The binder covers two helices, the loop joining them and part of the tail of a death-on-curing family toxin from a Phytoactinopolyspora type II toxin-antitoxin system. This surface mixes hydrophobic side chains with polar and acidic ones. The binder is a nanobody, with binding loops CDR1 to CDR3, and both chains are numbered sequentially rather than by an antibody scheme. All structures and binding effects here are computed predictions, not measurements.

Target: MAINRRFTGLAVRDVGLLASALGRPQASAFGQDAYPDLWSKAAALVHSVIRNHPFMEANKRTATVLALNLLRMNGTDVGNVDTEAMLSIAVAVANSDIDVDKVAVALRVAVERIEPFDPRRLC

Starting nanobody, the first lead: QVQLQESGGGLVQPGGSLRLSCAASGDVSSILIMGWYRQSPGKQRELVATISSDGTTNHVYSVKGRFTISRENAKNAWYLQMNSLKPEDTGVYYCHALNLRYGSSWGQGTQVTVSS

Modelled complex:
Amino acid sequence: MAINRRFTGLAVRDVGLLASALGRPQASAFGQDAYPDLWSKAAALVHSVIRNHPFMEANKRTATVLALNLLRMNGTDVGNVDTEAMLSIAVAVANSDIDVDKVAVALRVAVERIEPFDPRRLC
Amino acid sequence: QVQLQESGGGLVQPGGSLRLSCAASGDVSSILIMGWYRQSPGKQRELVATISSDGTTNHVYSVKGRFTISRENAKNAWYLQMNSLKPEDTGVYYCHALNLRYGSSWGQGTQVTVSS
Repeated sequence: MAINRRFTGLAVRDVGLLASALGRPQASAFGQDAYPDLWSKAAALVHSVIRNHPFMEANKRTATVLALNLLRMNGTDVGNVDTEAMLSIAVAVANSDIDVDKVAVALRVAVERIEPFDPRRLC
Repeated sequence: QVQLQESGGGLVQPGGSLRLSCAASGDVSSILIMGWYRQSPGKQRELVATISSDGTTNHVYSVKGRFTISRENAKNAWYLQMNSLKPEDTGVYYCHALNLRYGSSWGQGTQVTVSS
């Protein structure tokens, strides 16, 4: 994975902040993995890319794509993701104090689609 | 499960105001993010505004300064105050909740029509 000024067709604002965000999923504290499971690693990535703002624009969309790619590369089926839920998560990360643990749970429910999406019929 | 019930849509002249309401019932304890989306004829559903469980709001650029999302925790309800309405605001408005246990829940939609 190469870091440069035009990552995924986007202009990079700060290479150091991008590298820090991309490294966060593998972080450790006191000899323990800070993000021990796949969902917490994906959440850390979303949180860091959005909060570090390493690109000139489209940081929310890019954070989402990177997290979905991480999940897919590690065996998660991301083909039926709830895109409105993903947008809501990204907006919350950008604008509120939502922590990584809540982002991880929210990502899982958006990707795994725990409930049917048909709003016209609720039981 | 979580159920959402919308109210407050209608017909209004340009420049007018409407207040949409969404009431949540069922297992509401894990709702993390609440919001409003809209769908205009021939277009995809789009985000209008969100409010997170900590009270932080966000509004899309096209409605900023005209629409205000708010919530009332005691009633498990949130609202969209829509002022200075324009014909391009016409569409079906849906309330949305992202629940940490159940995922997305959607209201049935309420029609907002801004026309002379």

## Trial 1

Problem: The binder's T56 in CDR2 rests against target N95 and S96, while its N58 packs on target V91 and N95 and hydrogen-bonds to N95. What follows from T to I at position 56 with N to D at position 58?

Solution: Predicted binding is far weaker, with no reliable pose. Both mutations remove hydrogen-bond donors beside a polar patch, which may matter, but their effects cannot be separated.

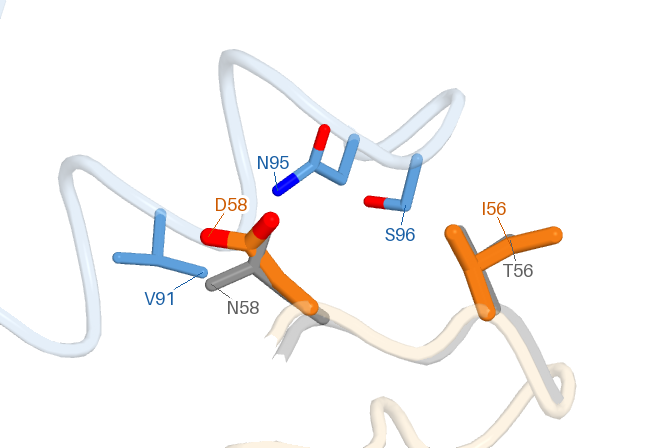
T to I at position 56 and N to D at position 58 near target V91, N95 and S96, with old side chains gray, new ones orange and target residues blue. Throughout, dashed lines are the polar contacts of just the one model drawn; the description keeps to bonds found in a majority of the models.

## Trial 2

Problem: What about T to S at position 56, against the same target N95 and S96?

Solution: Predicted binding is stronger, and this becomes the current lead. Serine still touches target S96 and hydrogen-bonds to the backbone of N95. Shedding a methyl group probably lets the hydroxyl settle into place.

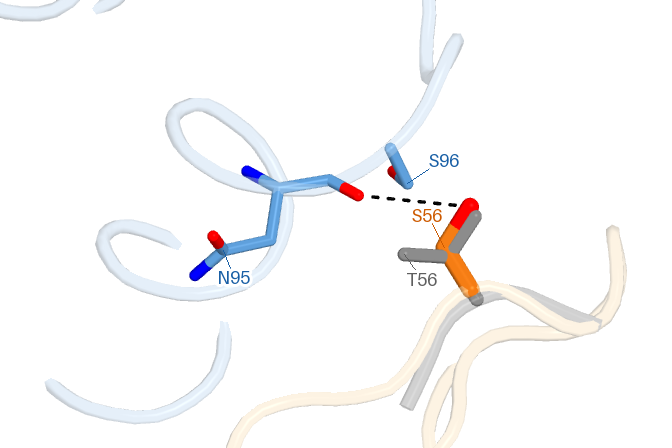
T to S at position 56, beside target N95 and S96.

## Trial 3

Problem: The binder's D54 in CDR2 hydrogen-bonds to the backbone of target D97, despite their like charges. How does D to F at position 54 fare?

Solution: It is predicted to impair binding severely, and no dependable pose emerges. The bulky ring cannot make that hydrogen bond, a likely cause.

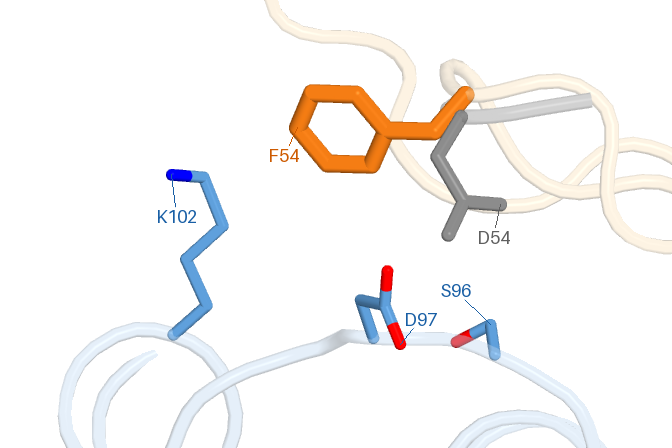
D to F at position 54, overlaid on the earlier pose near target S96, D97 and K102.

## Trial 4

Problem: The binder's N99 in CDR3 only grazes target V109. What does N to F at position 99 do?

Solution: Predicted binding is much weaker, and the placement becomes uncertain. So faint a contact does not explain this; the ring may disturb CDR3's shape.

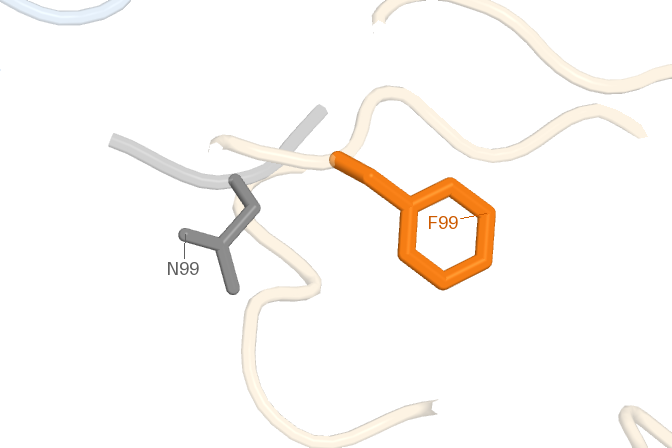
N to F at position 99, with no target residue close enough to draw.

## Trial 5

Problem: D to N at position 54 removes the charge from the side chain bonded to target D97's backbone. What happens?

Solution: Predicted binding is far weaker, without a trustworthy pose. Since asparagine and phenylalanine both fare poorly, the carboxylate's strength as a hydrogen-bond acceptor may outweigh the nearby repulsion.

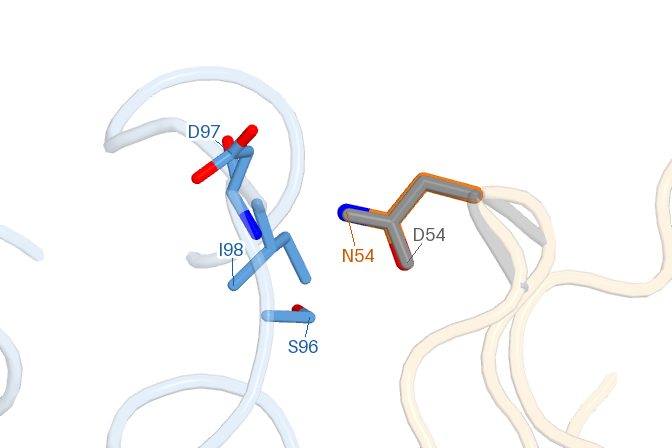
D to N at position 54, overlaid on the earlier pose near target S96, D97 and I98.

## Trial 6

Problem: In CDR3, the binder's L100 packs against target V105 and A106, and its R101 brushes target I114. What comes of L to A at position 100 with R to K at position 101?

Solution: Predicted binding is about the same, so the current lead stays. Alanine only skims target V105 and V109, and lysine skims V109 and I114. The binder's L32 moves from target I98 to A106, perhaps making up for lost packing, while its S56 loses the bond to target N95.

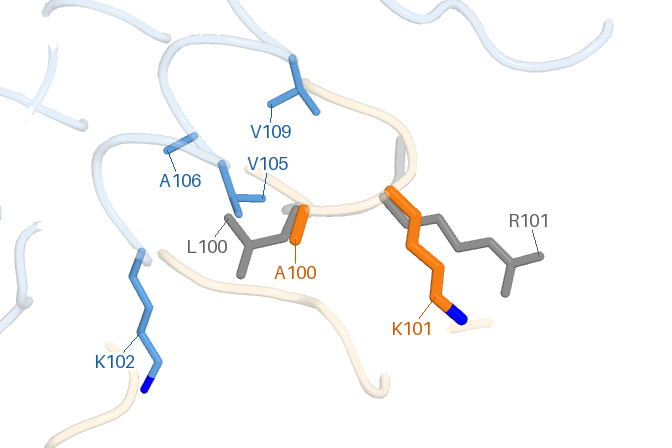
L to A at position 100 and R to K at position 101, near target K102, V105, A106 and V109.

## Trial 7

Problem: The binder's L100 lies on target V105 and A106, and its Y102 lightly touches target I114 and P116. How do L to P at position 100 and Y to L at position 102 fare together?

Solution: The pair is predicted to impair binding greatly, leaving no credible pose. Proline could distort CDR3, but either mutation might be responsible.

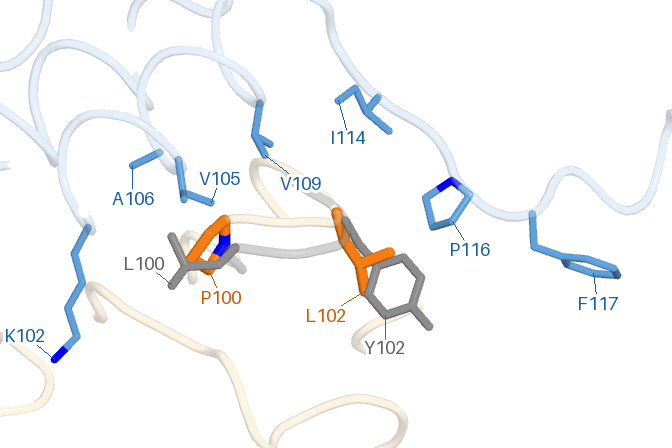
L to P at position 100 and Y to L at position 102, near target V105, A106, I114 and P116.

## Trial 8

Problem: What does Y to L at position 102 do alone, beside target I114 and P116?

Solution: Predicted binding is far weaker, so the previous result needs no proline to account for it. Leucine still grazes target I114, E115 and P116, and these contacts do not explain the drop.

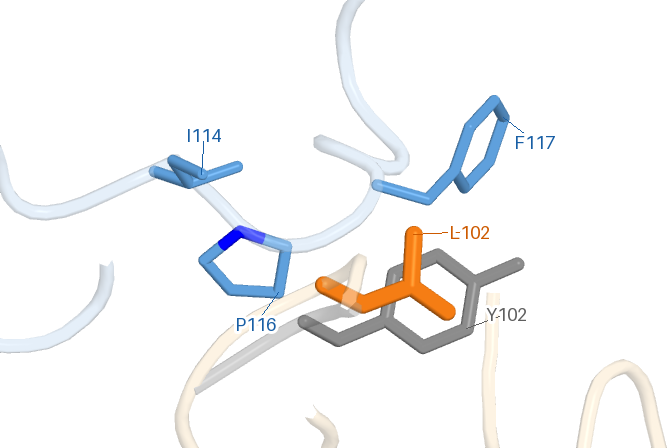
Y to L at position 102, near target I114, P116 and F117.

## Trial 9

Problem: The binder's I33 in CDR1 sits against target S88, I89 and A92. What is the effect of I to L at position 33?

Solution: Predicted binding becomes much weaker, with no settled pose. Leucine is equally large and hydrophobic but branches farther from the backbone, suggesting that this helix face demands a particular shape.

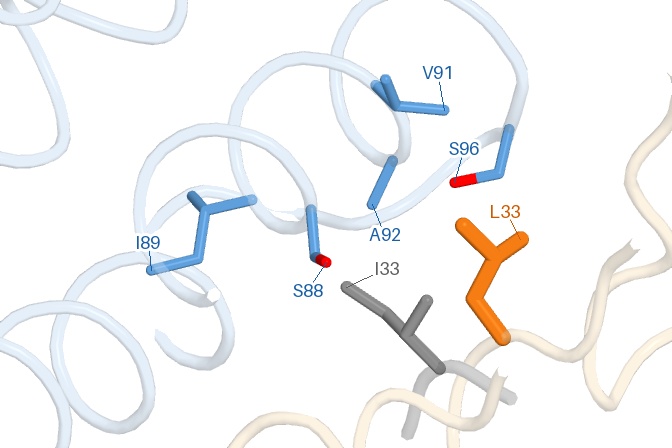
I to L at position 33, against target S88, I89 and A92.

## Trial 10

Problem: The binder's S30 in CDR1 makes no lasting target contact, and its S52 in CDR2 just reaches target A92 and S96. What follows from S to N at position 30 with S to T at position 52?

Solution: Together they are predicted to improve binding, and both join the current lead. Threonine packs against target A92 and S96, while N30 has no steady partner and the binder's Y37 loses its hydrogen bond to target S88. The added methyl group plausibly fills a gap, though neither mutation is tested alone.

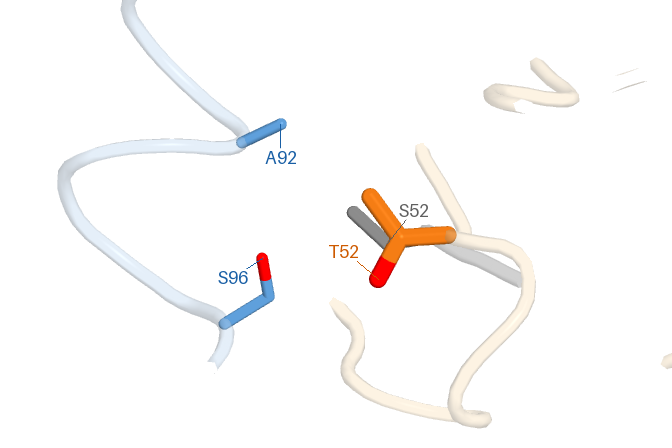
S to T at position 52, beside target A92 and S96.

## Trial 11

Problem: In CDR3, the binder's H96 brushes target S88, and its S104 hydrogen-bonds to target D82. What do H to S at position 96 and S to F at position 104 do?

Solution: Predicted binding is far weaker, and the pose is unresolved. Phenylalanine cannot bond to target D82, though losing histidine may also contribute.

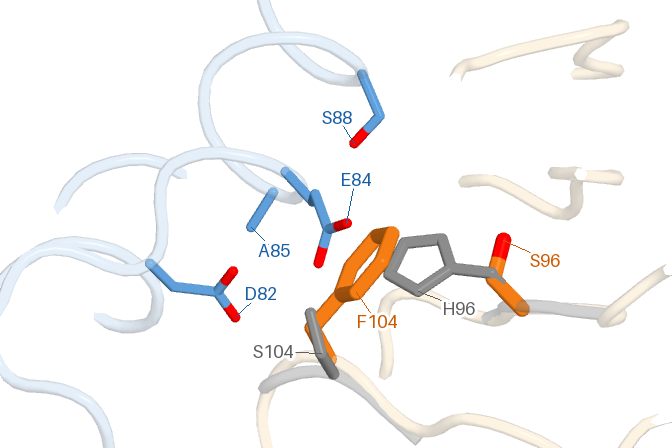
H to S at position 96 and S to F at position 104, overlaid on the earlier pose near target D82, E84, A85 and S88.

## Trial 12

Problem: How does S to D at position 104, the hydrogen-bond partner of target D82, fare?

Solution: It is predicted to impair binding sharply, with no reliable placement. Replacing a hydroxyl donor with a carboxylate probably turns attraction into repulsion.

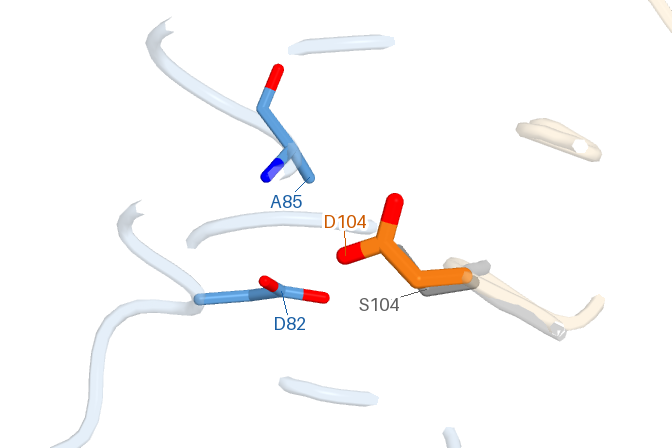
S to D at position 104, overlaid on the earlier pose near target D82 and A85.

## Trial 13

Problem: The binder's T52 packs on target A92 and S96, and its S104 bonds to target D82. What about T to Q at position 52 with S to N at position 104?

Solution: Much weaker binding is predicted, without a convincing pose. Both side chains grow and may no longer fit, but neither can be singled out.

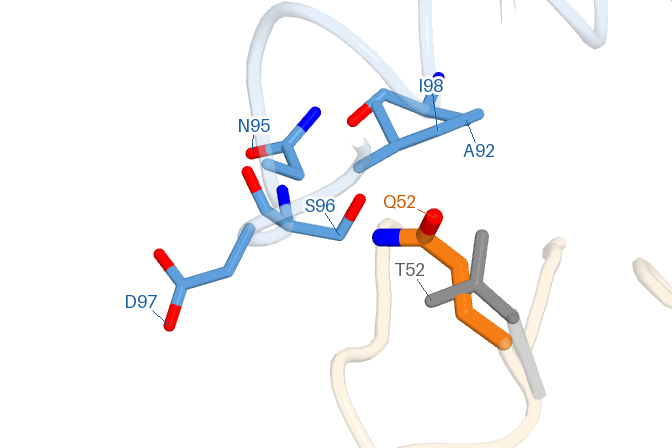
T to Q at position 52, overlaid on the earlier pose near target A92, N95 and S96.

## Trial 14

Problem: The binder's N99 grazes target V109, and its Y102 grazes target I114. What comes of N to Q at position 99 with Y to L at position 102?

Solution: Predicted binding is far weaker, and the pose is uncertain. That leucine is already costly alone in trial 8, so glutamine's effect remains unknown.

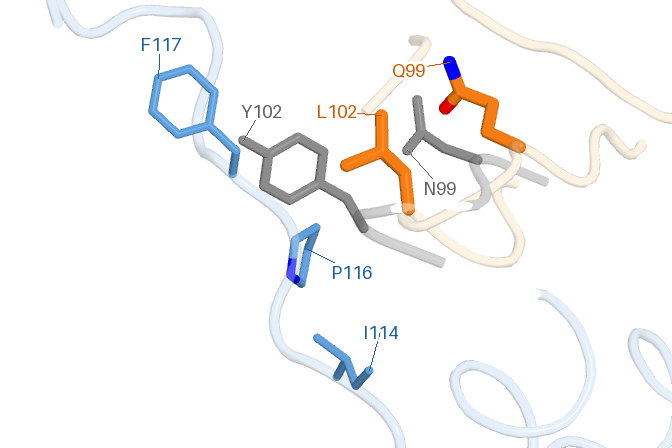
N to Q at position 99 and Y to L at position 102, with target I114, P116 and F117.

## Trial 15

Problem: The binder's I33 meets target S88, I89 and A92, and its L100 meets target V105 and A106. How do I to T at position 33 and L to V at position 100 fare?

Solution: They are predicted to impair binding heavily, with no dependable pose. Position 100 accepts alanine in trial 6, so the polar threonine is the likelier cause, though this is not isolated.

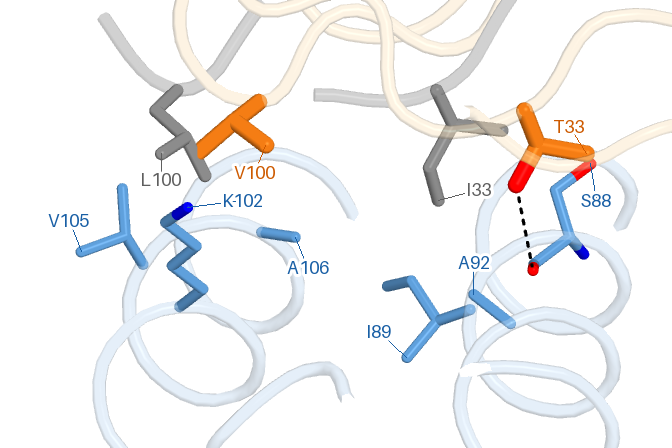
I to T at position 33 and L to V at position 100, near target S88, I89, A92, V105 and A106.

## Trial 16

Problem: The binder's L98 in CDR3 rests on target I89. What does L to Q at position 98 do?

Solution: Predicted binding is far weaker, and no clear pose results. A polar amide is probably a poor partner for that hydrophobic side chain.

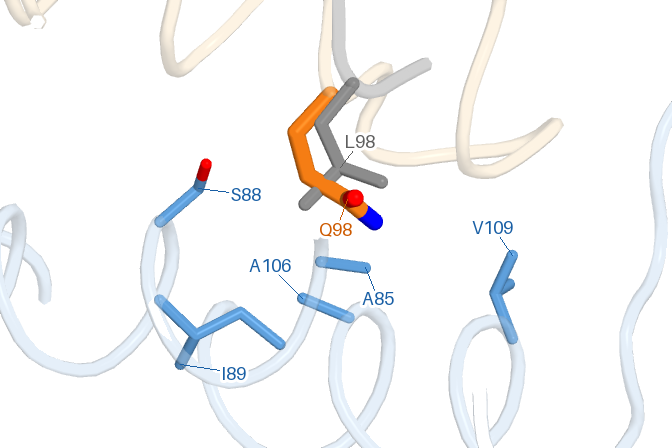
L to Q at position 98, near target A85, S88 and I89.

## Trial 17

Problem: The binder's Y102 lightly touches target I114. What happens with Y to V at position 102?

Solution: Predicted binding is essentially unchanged, and the current lead stays. Valine packs on target P116. The ring thus seems dispensable, and the contacts leave unclear why valine is tolerated when leucine is not.

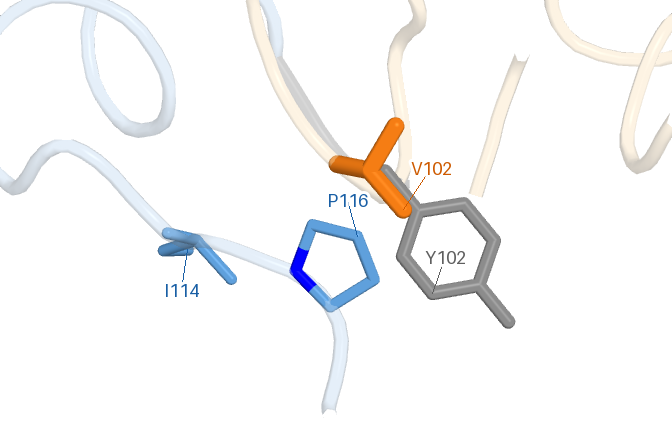
Y to V at position 102, near target I114 and P116.

## The final design

The best design comes from trial 10 and carries S to N at position 30, S to T at position 52 and T to S at position 56. Its predicted binding is far stronger than the starting nanobody's, with moderate confidence in the modelled interface.

Final sequence: QVQLQESGGGLVQPGGSLRLSCAASGDVSNILIMGWYRQSPGKQRELVATITSDGSTNHVYSVKGRFTISRENAKNAWYLQMNSLKPEDTGVYYCHALNLRYGSSWGQGTQVTVSS

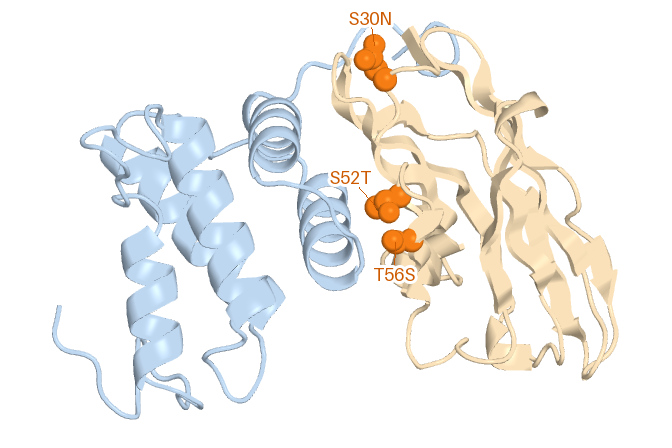
The final complex, with the target pale blue, the binder pale orange and side chains that differ from the start as orange spheres.

## What this target wants

The predictions favor hydrophobic side chains against the helices: the binder's I33 on target S88, I89 and A92, and its L98 on target I89. Near target A92 to D97, they favor compact polar residues in CDR2: T52 for packing, S56 and D54 for backbone hydrogen bonds, and N58 bonded to target N95. Target D82 appears to suit the small hydroxyl of binder S104.

The framework also contributes in the model, though it is never mutated. The binder's Y37 and W106 contact target E84, its R45 forms a salt bridge with E84, and its L47 packs on target L87.

The predictions argue against leucine at binder positions 33 and 102, glutamine at 98, phenylalanine at 99, aspartate at 104, and replacing D54 merely to relieve a like-charge pairing.